Interviewer: How does the starting nanobody sit on its target, a DUF1330 domain-containing protein from Paenibacillus?

The target is: MVWVLVTMTPNEQEPEALERYKERAKTVRDEYGAKAFRRWDAEERLVGSFPDTSIRLLQFDSEEQVKGWLEDPRYAEVVPDREKAFSSVTVTILRDLDEKAVR

The starting binder is: EVQLVESGGGLVQPGGSLRLSCAASGRLDENGYMGWYRQAPGKGRELVAGISLRTGGKGYADSVKGRFTISRDNAKNTLYLQMNSLRPEDTAVYYCAFFTVSGYSTYSPSYRYWGQGTLVTVSS

Structure prediction before any mutation:
Amino acid sequence: MVWVLVTMTPNEQEPEALERYKERAKTVRDEYGAKAFRRWDAEERLVGSFPDTSIRLLQFDSEEQVKGWLEDPRYAEVVPDREKAFSSVTVTILRDLDEKAVR
Amino acid sequence: EVQLVESGGGLVQPGGSLRLSCAASGRLDENGYMGWYRQAPGKGRELVAGISLRTGGKGYADSVKGRFTISRDNAKNTLYLQMNSLRPEDTAVYYCAFFTVSGYSTYSPSYRYWGQGTLVTVSS
């Protein structure tokens, strides 16, 4: 089990790029077994910096599935639309130090 | 710089098979992708199948899964598309492409090269 933190900041000037991206990206991500666990909006930054305004926590069975998703040619095809649809996107694999799931 | 030349298109009856080839000349970025796209009359160009040059990972459009197989001969710098169980809706001009995007382990500018296309007609 691996946890994946996805953060993003939408580019509101590119609504068509977002529509082209999100359905196709979801289809590929789901084939790799992504499970949406929780989502947040960043409400207020108190100390330091945080890159984005939207936060998603996903779960996959393995790191191989996460990297497979991100390298699939079908996902690669939509990366230009991702770059238009968001001013910032991060995808980070997290290691759960407590071994108890955040559910 | 990179040139792509498709061949193998033609007329075939429904249920038939064709094998498309794409000969690439020039040096391909090992972190790039190759793929087959198609464009039916009056429609946009769509990805049919792709392959990662870095990992060999393959992806297929839902409409061709189980019927089409993408492969690459690295020694000949040639991309193939084996098309089986062809249907009239597979009728299109098929294009070979090479492209790069930023991946999780690489930072590449997005760019794309196209071949000139090869016509596939599936008709009874």

Designer: Every structure and binding verdict here comes from computation, not measurement. Numbering runs sequentially along each chain.

The binder lies mainly against a helical stretch of the target. In CDR1, Y33 hydrogen-bonds to the backbone of target E71 and rests against E71, P73 and A76. In CDR2, R54 forms a salt bridge with target E71. In CDR3, F99 and V101 meet target A76, V101 also reaches V79 and P80, and Y104 lies along target K67, L70 and E71. Target E77 pairs with CDR3's R112 and hydrogen-bonds to framework Y37.

Interviewer: Explain what G50L with S102E does to binding.

Designer: It greatly impairs predicted binding compared with the starting design, our reference. Binder G50, in CDR2, grazes target P73, while S102, in CDR3, skims target V79, R82 and E83. The variant has no reliable placement. Leucine may crowd the proline, or glutamate may repel E83.

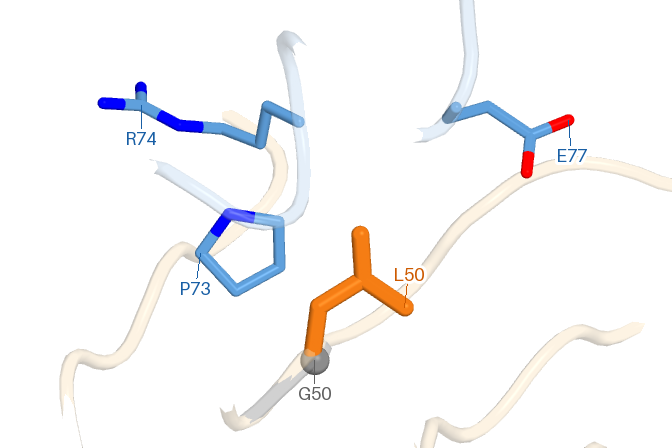
G50L overlaid on the reference pose near target P73, R74 and E77, with the old side chain gray, the new orange and target residues blue. In every panel, a dashed line is a polar contact in that particular model; a bond that most other predictions lack is treated as absent in the text.

Interviewer: Are G50S and G57S tolerated without loss of affinity?

Designer: No, predicted affinity falls sharply. Both CDR2 glycines lightly touch target P73, and no convincing complex emerges with the serines. Even a small side chain might disturb the fit, though either mutation could be responsible.

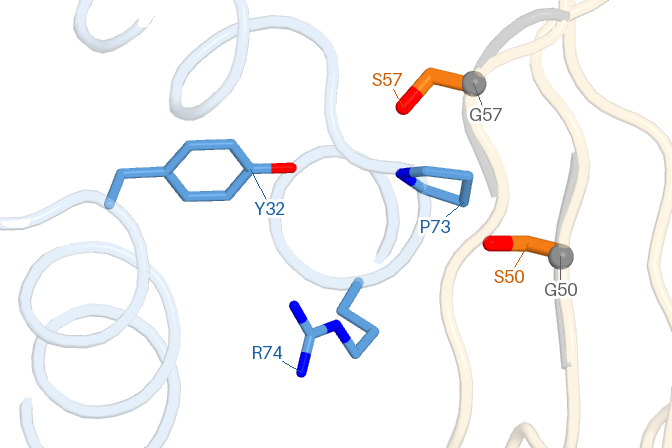
G50S and G57S overlaid on the reference pose, with target Y32, P73 and R74.

Interviewer: Suppose Y104F and R112Y are introduced into CDR3. What happens?

Designer: Binding is expected to weaken. Without the hydroxyl, F104 keeps target L70 but loses K67 and E71. Neutral Y112 cannot replace the salt bridge to target E77, and binder V101 slips off target P80. Any of these losses could contribute.

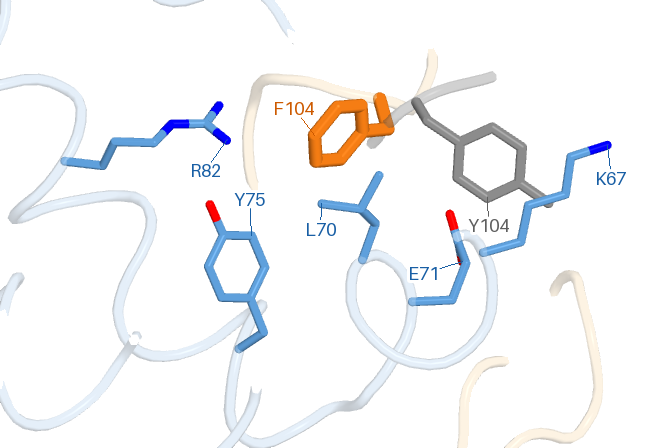
Y104F with target K67, L70, E71, Y75 and R82.

Interviewer: Report the expected outcome of R54K with T55A.

Designer: Binding is likely much impaired relative to the reference. Both CDR2 positions face target E71, R54 through its salt bridge and T55 only marginally. Lysine keeps the charge, yet the pose becomes uncertain, so arginine's geometry or threonine's hydroxyl may matter here.

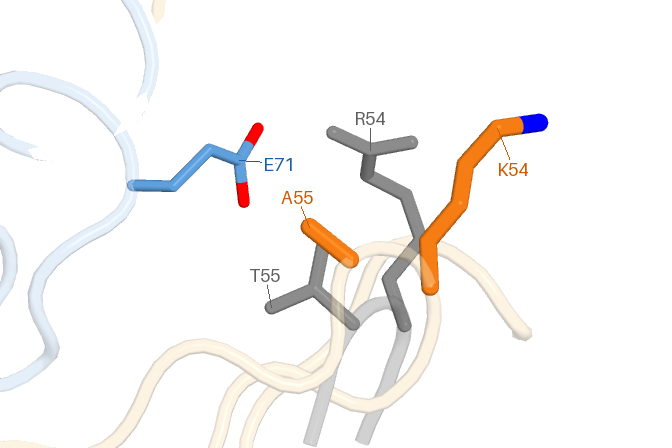
R54K and T55A beside target E71.

Interviewer: Summarise the consequence of F99V with Y104K.

Designer: Greatly reduced predicted binding, with no dependable pose. CDR3 gives up the ring against target A76 and the ring along K67, L70 and E71. Valine may be too short, and lysine may sit poorly beside the target's positive K67.

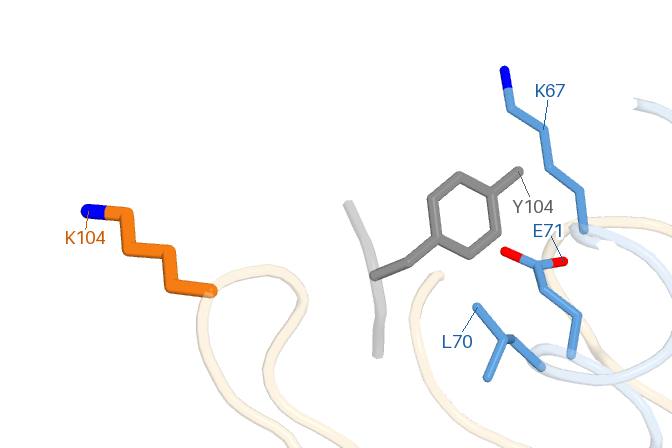
Y104K overlaid on the reference pose, with target K67, L70 and E71.

Interviewer: What do I51P and S102T do to binding?

Designer: They severely impair it in the prediction, leaving the placement unresolved. Binder I51 only brushes target P73, and binder S102 is similarly peripheral, so contacts explain little. Proline may distort the backbone at the base of CDR2.

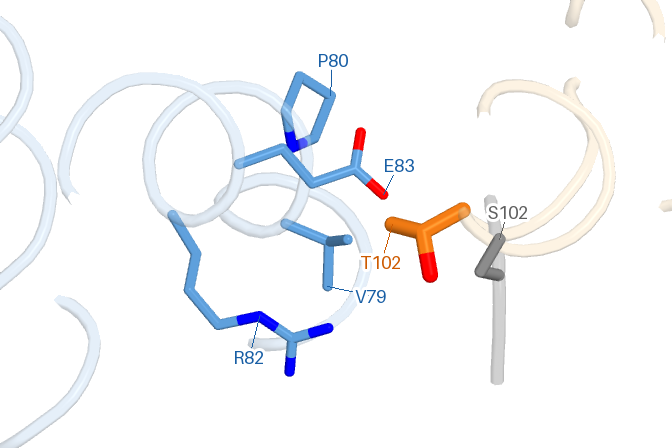
S102T overlaid on the reference pose, with target V79, P80, R82 and E83.

Interviewer: Does the binder tolerate Y33K with F99W?

Designer: No, much of the computed affinity goes, and no clear pose remains. Lysine cannot reproduce Y33's flat surface against target E71, P73 and A76, while tryptophan may be too bulky where F99 meets A76. The effects cannot be separated.

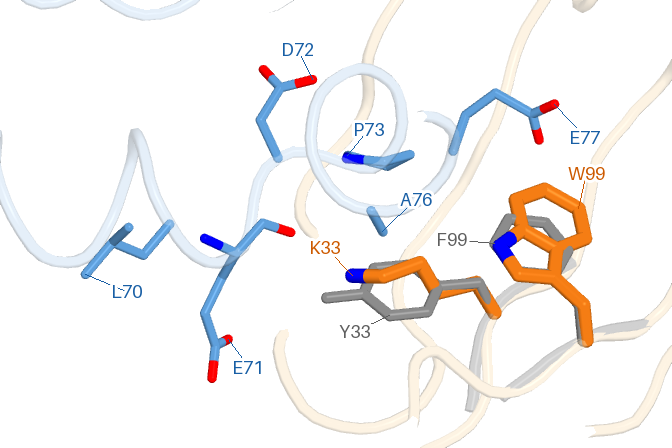
Y33K and F99W overlaid on the reference pose, with target E71, P73, A76 and E77.

Interviewer: Suppose Y33K comes with T55N instead.

Designer: Binding would probably weaken drastically, and again the modelled complex is unreliable. Binder T55 hardly engages target E71, so losing Y33's packing and backbone hydrogen bond seems the likelier cause.

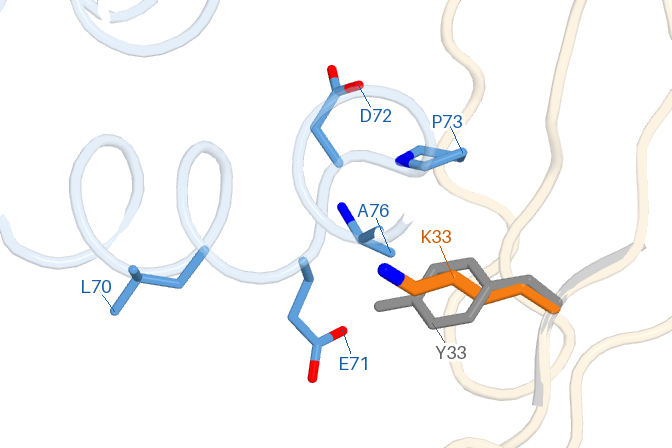
Y33K overlaid on the reference pose, with target L70, E71, D72, P73 and A76.

Interviewer: What is the expected outcome of Y33K with S52K?

Designer: Likely far below the reference, with no trustworthy placement. Binder S52, in CDR2, skims target E71 and P73. Lysines might seem suited to the target's acidic E71 and D72, but charge apparently does not compensate for the missing ring.

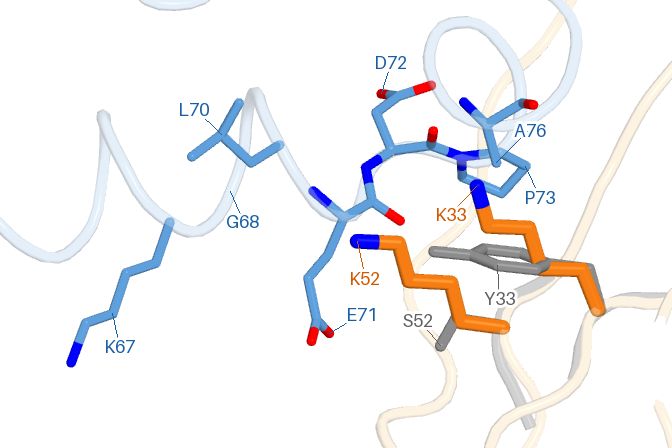
Y33K and S52K overlaid on the reference pose, with target K67, E71, D72 and P73.

Interviewer: Summarise the consequence of T55S with G57I.

Designer: Greatly enhanced predicted binding, and this variant becomes the reference. Both CDR2 positions previously make only glancing contact. Now S55 hydrogen-bonds to target E71, and I57 settles against target G68, E71 and D72. Serine may orient its hydroxyl more freely, while isoleucine covers surface that glycine cannot reach. Together they appear to outweigh binder V101's lost contact with target P80.

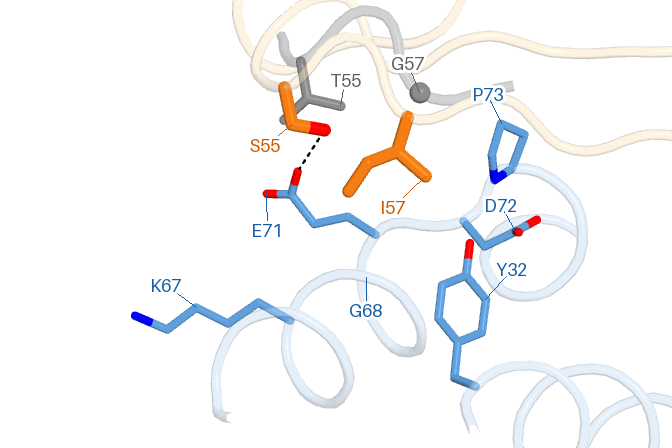
T55S and G57I with target G68, E71, D72 and P73.

Interviewer: Explain what Y33Q with G50A does.

Designer: It strongly impairs modelled binding, and the pose is undetermined. Glutamine can donate a hydrogen bond but has no ring to lay across target P73 and A76. Alanine adds a methyl near P73, where space may be tight.

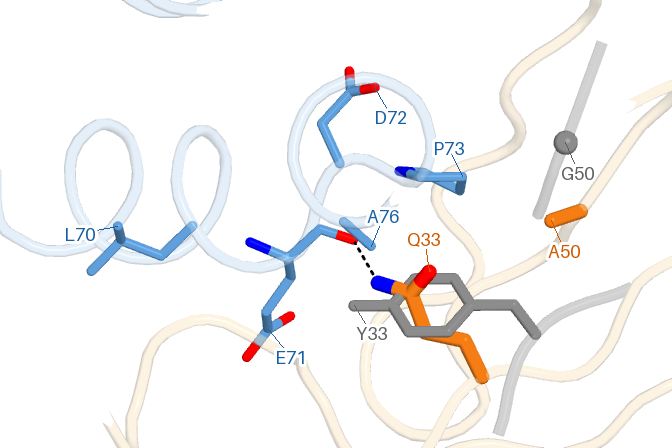
Y33Q and G50A with target E71, P73 and A76.

Interviewer: Are S52N and G103L tolerated without loss of affinity?

Designer: Yes, predicted affinity even improves, and both carry forward into the reference. In CDR3, G103 has no consistent contact, whereas L103 nestles against target L70, E71 and Y75, plausibly burying hydrophobic surface. N52 stays as marginal as the serine, and binder R54 loses its salt bridge to target E71. The contacts point toward leucine, but it is not tested alone.

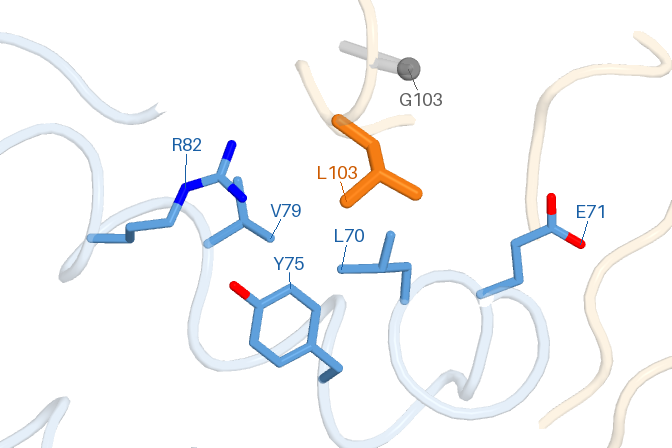
G103L with target L70, E71, Y75, V79 and R82.

Interviewer: Suppose Y33L and G59L are introduced.

Designer: Binding is expected to weaken greatly, with no credible pose. Leucine lacks the hydroxyl that Y33 offers the backbone of target E71. Binder G59, in CDR2, just grazes target D72, P73 and R74, so added bulk there might push the partners apart.

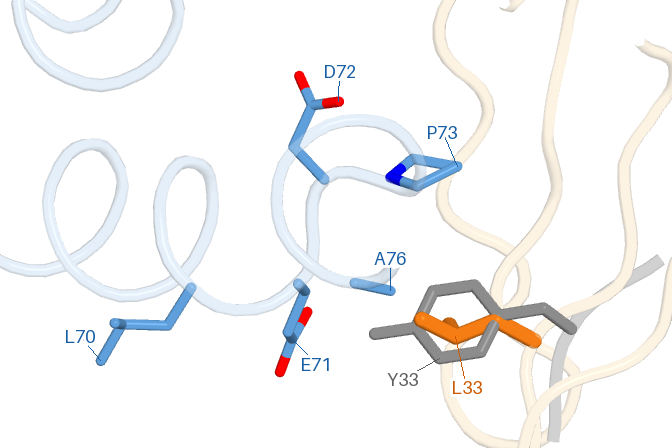
Y33L with target L70, E71, D72, P73 and A76.

Interviewer: Report the expected outcome of Y33I with N52W.

Designer: Likely much impaired relative to the reference. I33 retains only target P73, losing the hydrogen bond and the packing against E71 and A76. W52 does reach target E71, but binder I57 loses target D72 and binder L103 loses E71. Tryptophan may be displacing its neighbours.

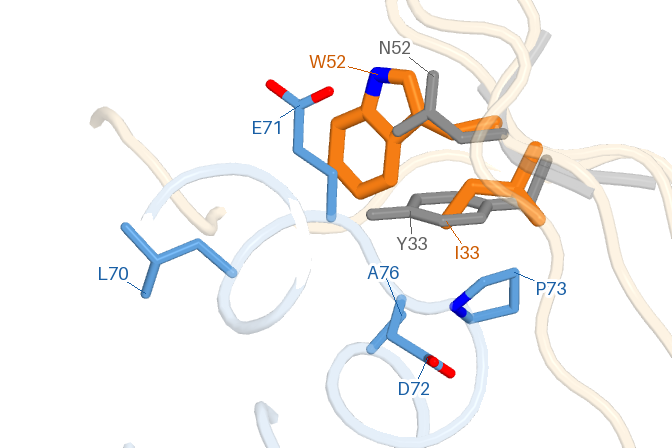
Y33I and N52W with target E71, D72, P73 and A76.

Interviewer: Sum up S102V with L103N.

Designer: Reduced predicted binding. Neither new CDR3 residue holds a contact, so serine's light touch and leucine's packing against target L70, E71 and Y75 both go. Polar asparagine probably suits that patch poorly. Binder N52 gains a hydrogen bond to the backbone of target E71, and binder F99 regains target A76, without making up the difference.

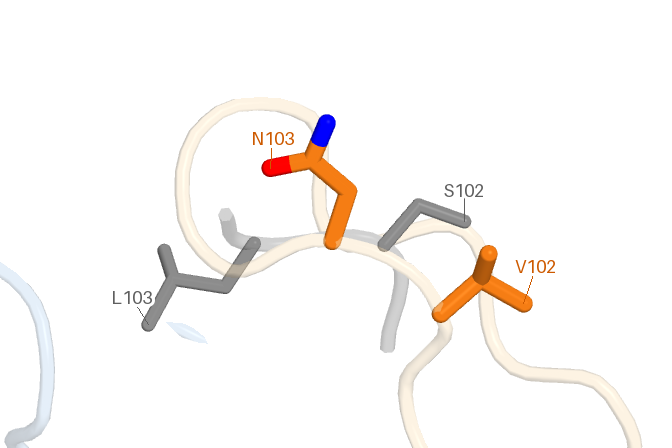
S102V and L103N, with the earlier binder overlaid on the new pose.

Interviewer: What do Y33R and S55T do to binding?

Designer: They greatly impair it in the prediction, and no reliable pose appears. Arginine replaces the ring against target E71, P73 and A76 with a flexible, charged chain, while threonine may compromise S55's hydrogen bond to E71.

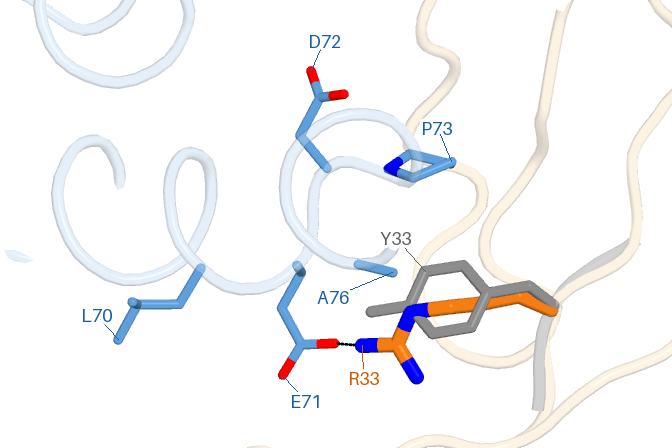
Y33R with target L70, E71, D72, P73 and A76.

Interviewer: Are I57R and L103G tolerated without loss of affinity?

Designer: No, predicted affinity drops, and the reference stays as it is. R57 trades isoleucine's contact with target D72 for G68 and adds a salt bridge to E71, whose backbone also gains a hydrogen bond from binder N52. But G103 leaves target L70, E71 and Y75 without leucine's packing, which may count for more than the new polar bonds.

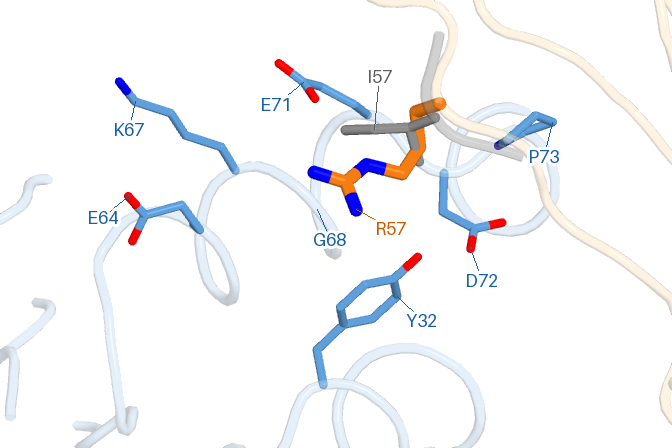
I57R with target K67, G68, E71, D72 and P73.

Interviewer: Which design is best overall?

Designer: The one carrying S52N, T55S, G57I and G103L. It is predicted to bind far better than the start, with moderate confidence in its interface.

Its sequence is: EVQLVESGGGLVQPGGSLRLSCAASGRLDENGYMGWYRQAPGKGRELVAGINLRSGIKGYADSVKGRFTISRDNAKNTLYLQMNSLRPEDTAVYYCAFFTVSLYSTYSPSYRYWGQGTLVTVSS

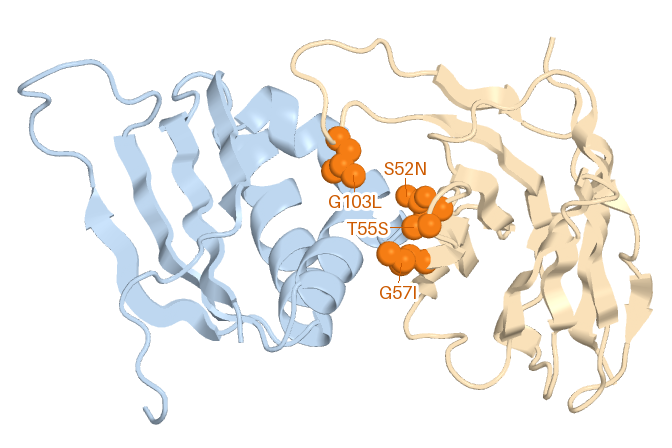
The final complex, with the target pale blue, the binder pale orange and side chains that differ from the start as orange spheres.

Interviewer: What does this target want from a binder?

Designer: The predictions favor surrounding target E71 with hydrogen bonds from binder Y33, S55 and Y104, flanked by aliphatic side chains at binder positions 57 and 103. They also favor keeping binder Y37 and R112 on target E77, and binder V101 against target A76 and V79.

They disfavor replacing binder Y33, enlarging G50, or exchanging L103 for asparagine or glycine. Every variant pairs two mutations, so these preferences remain inferences.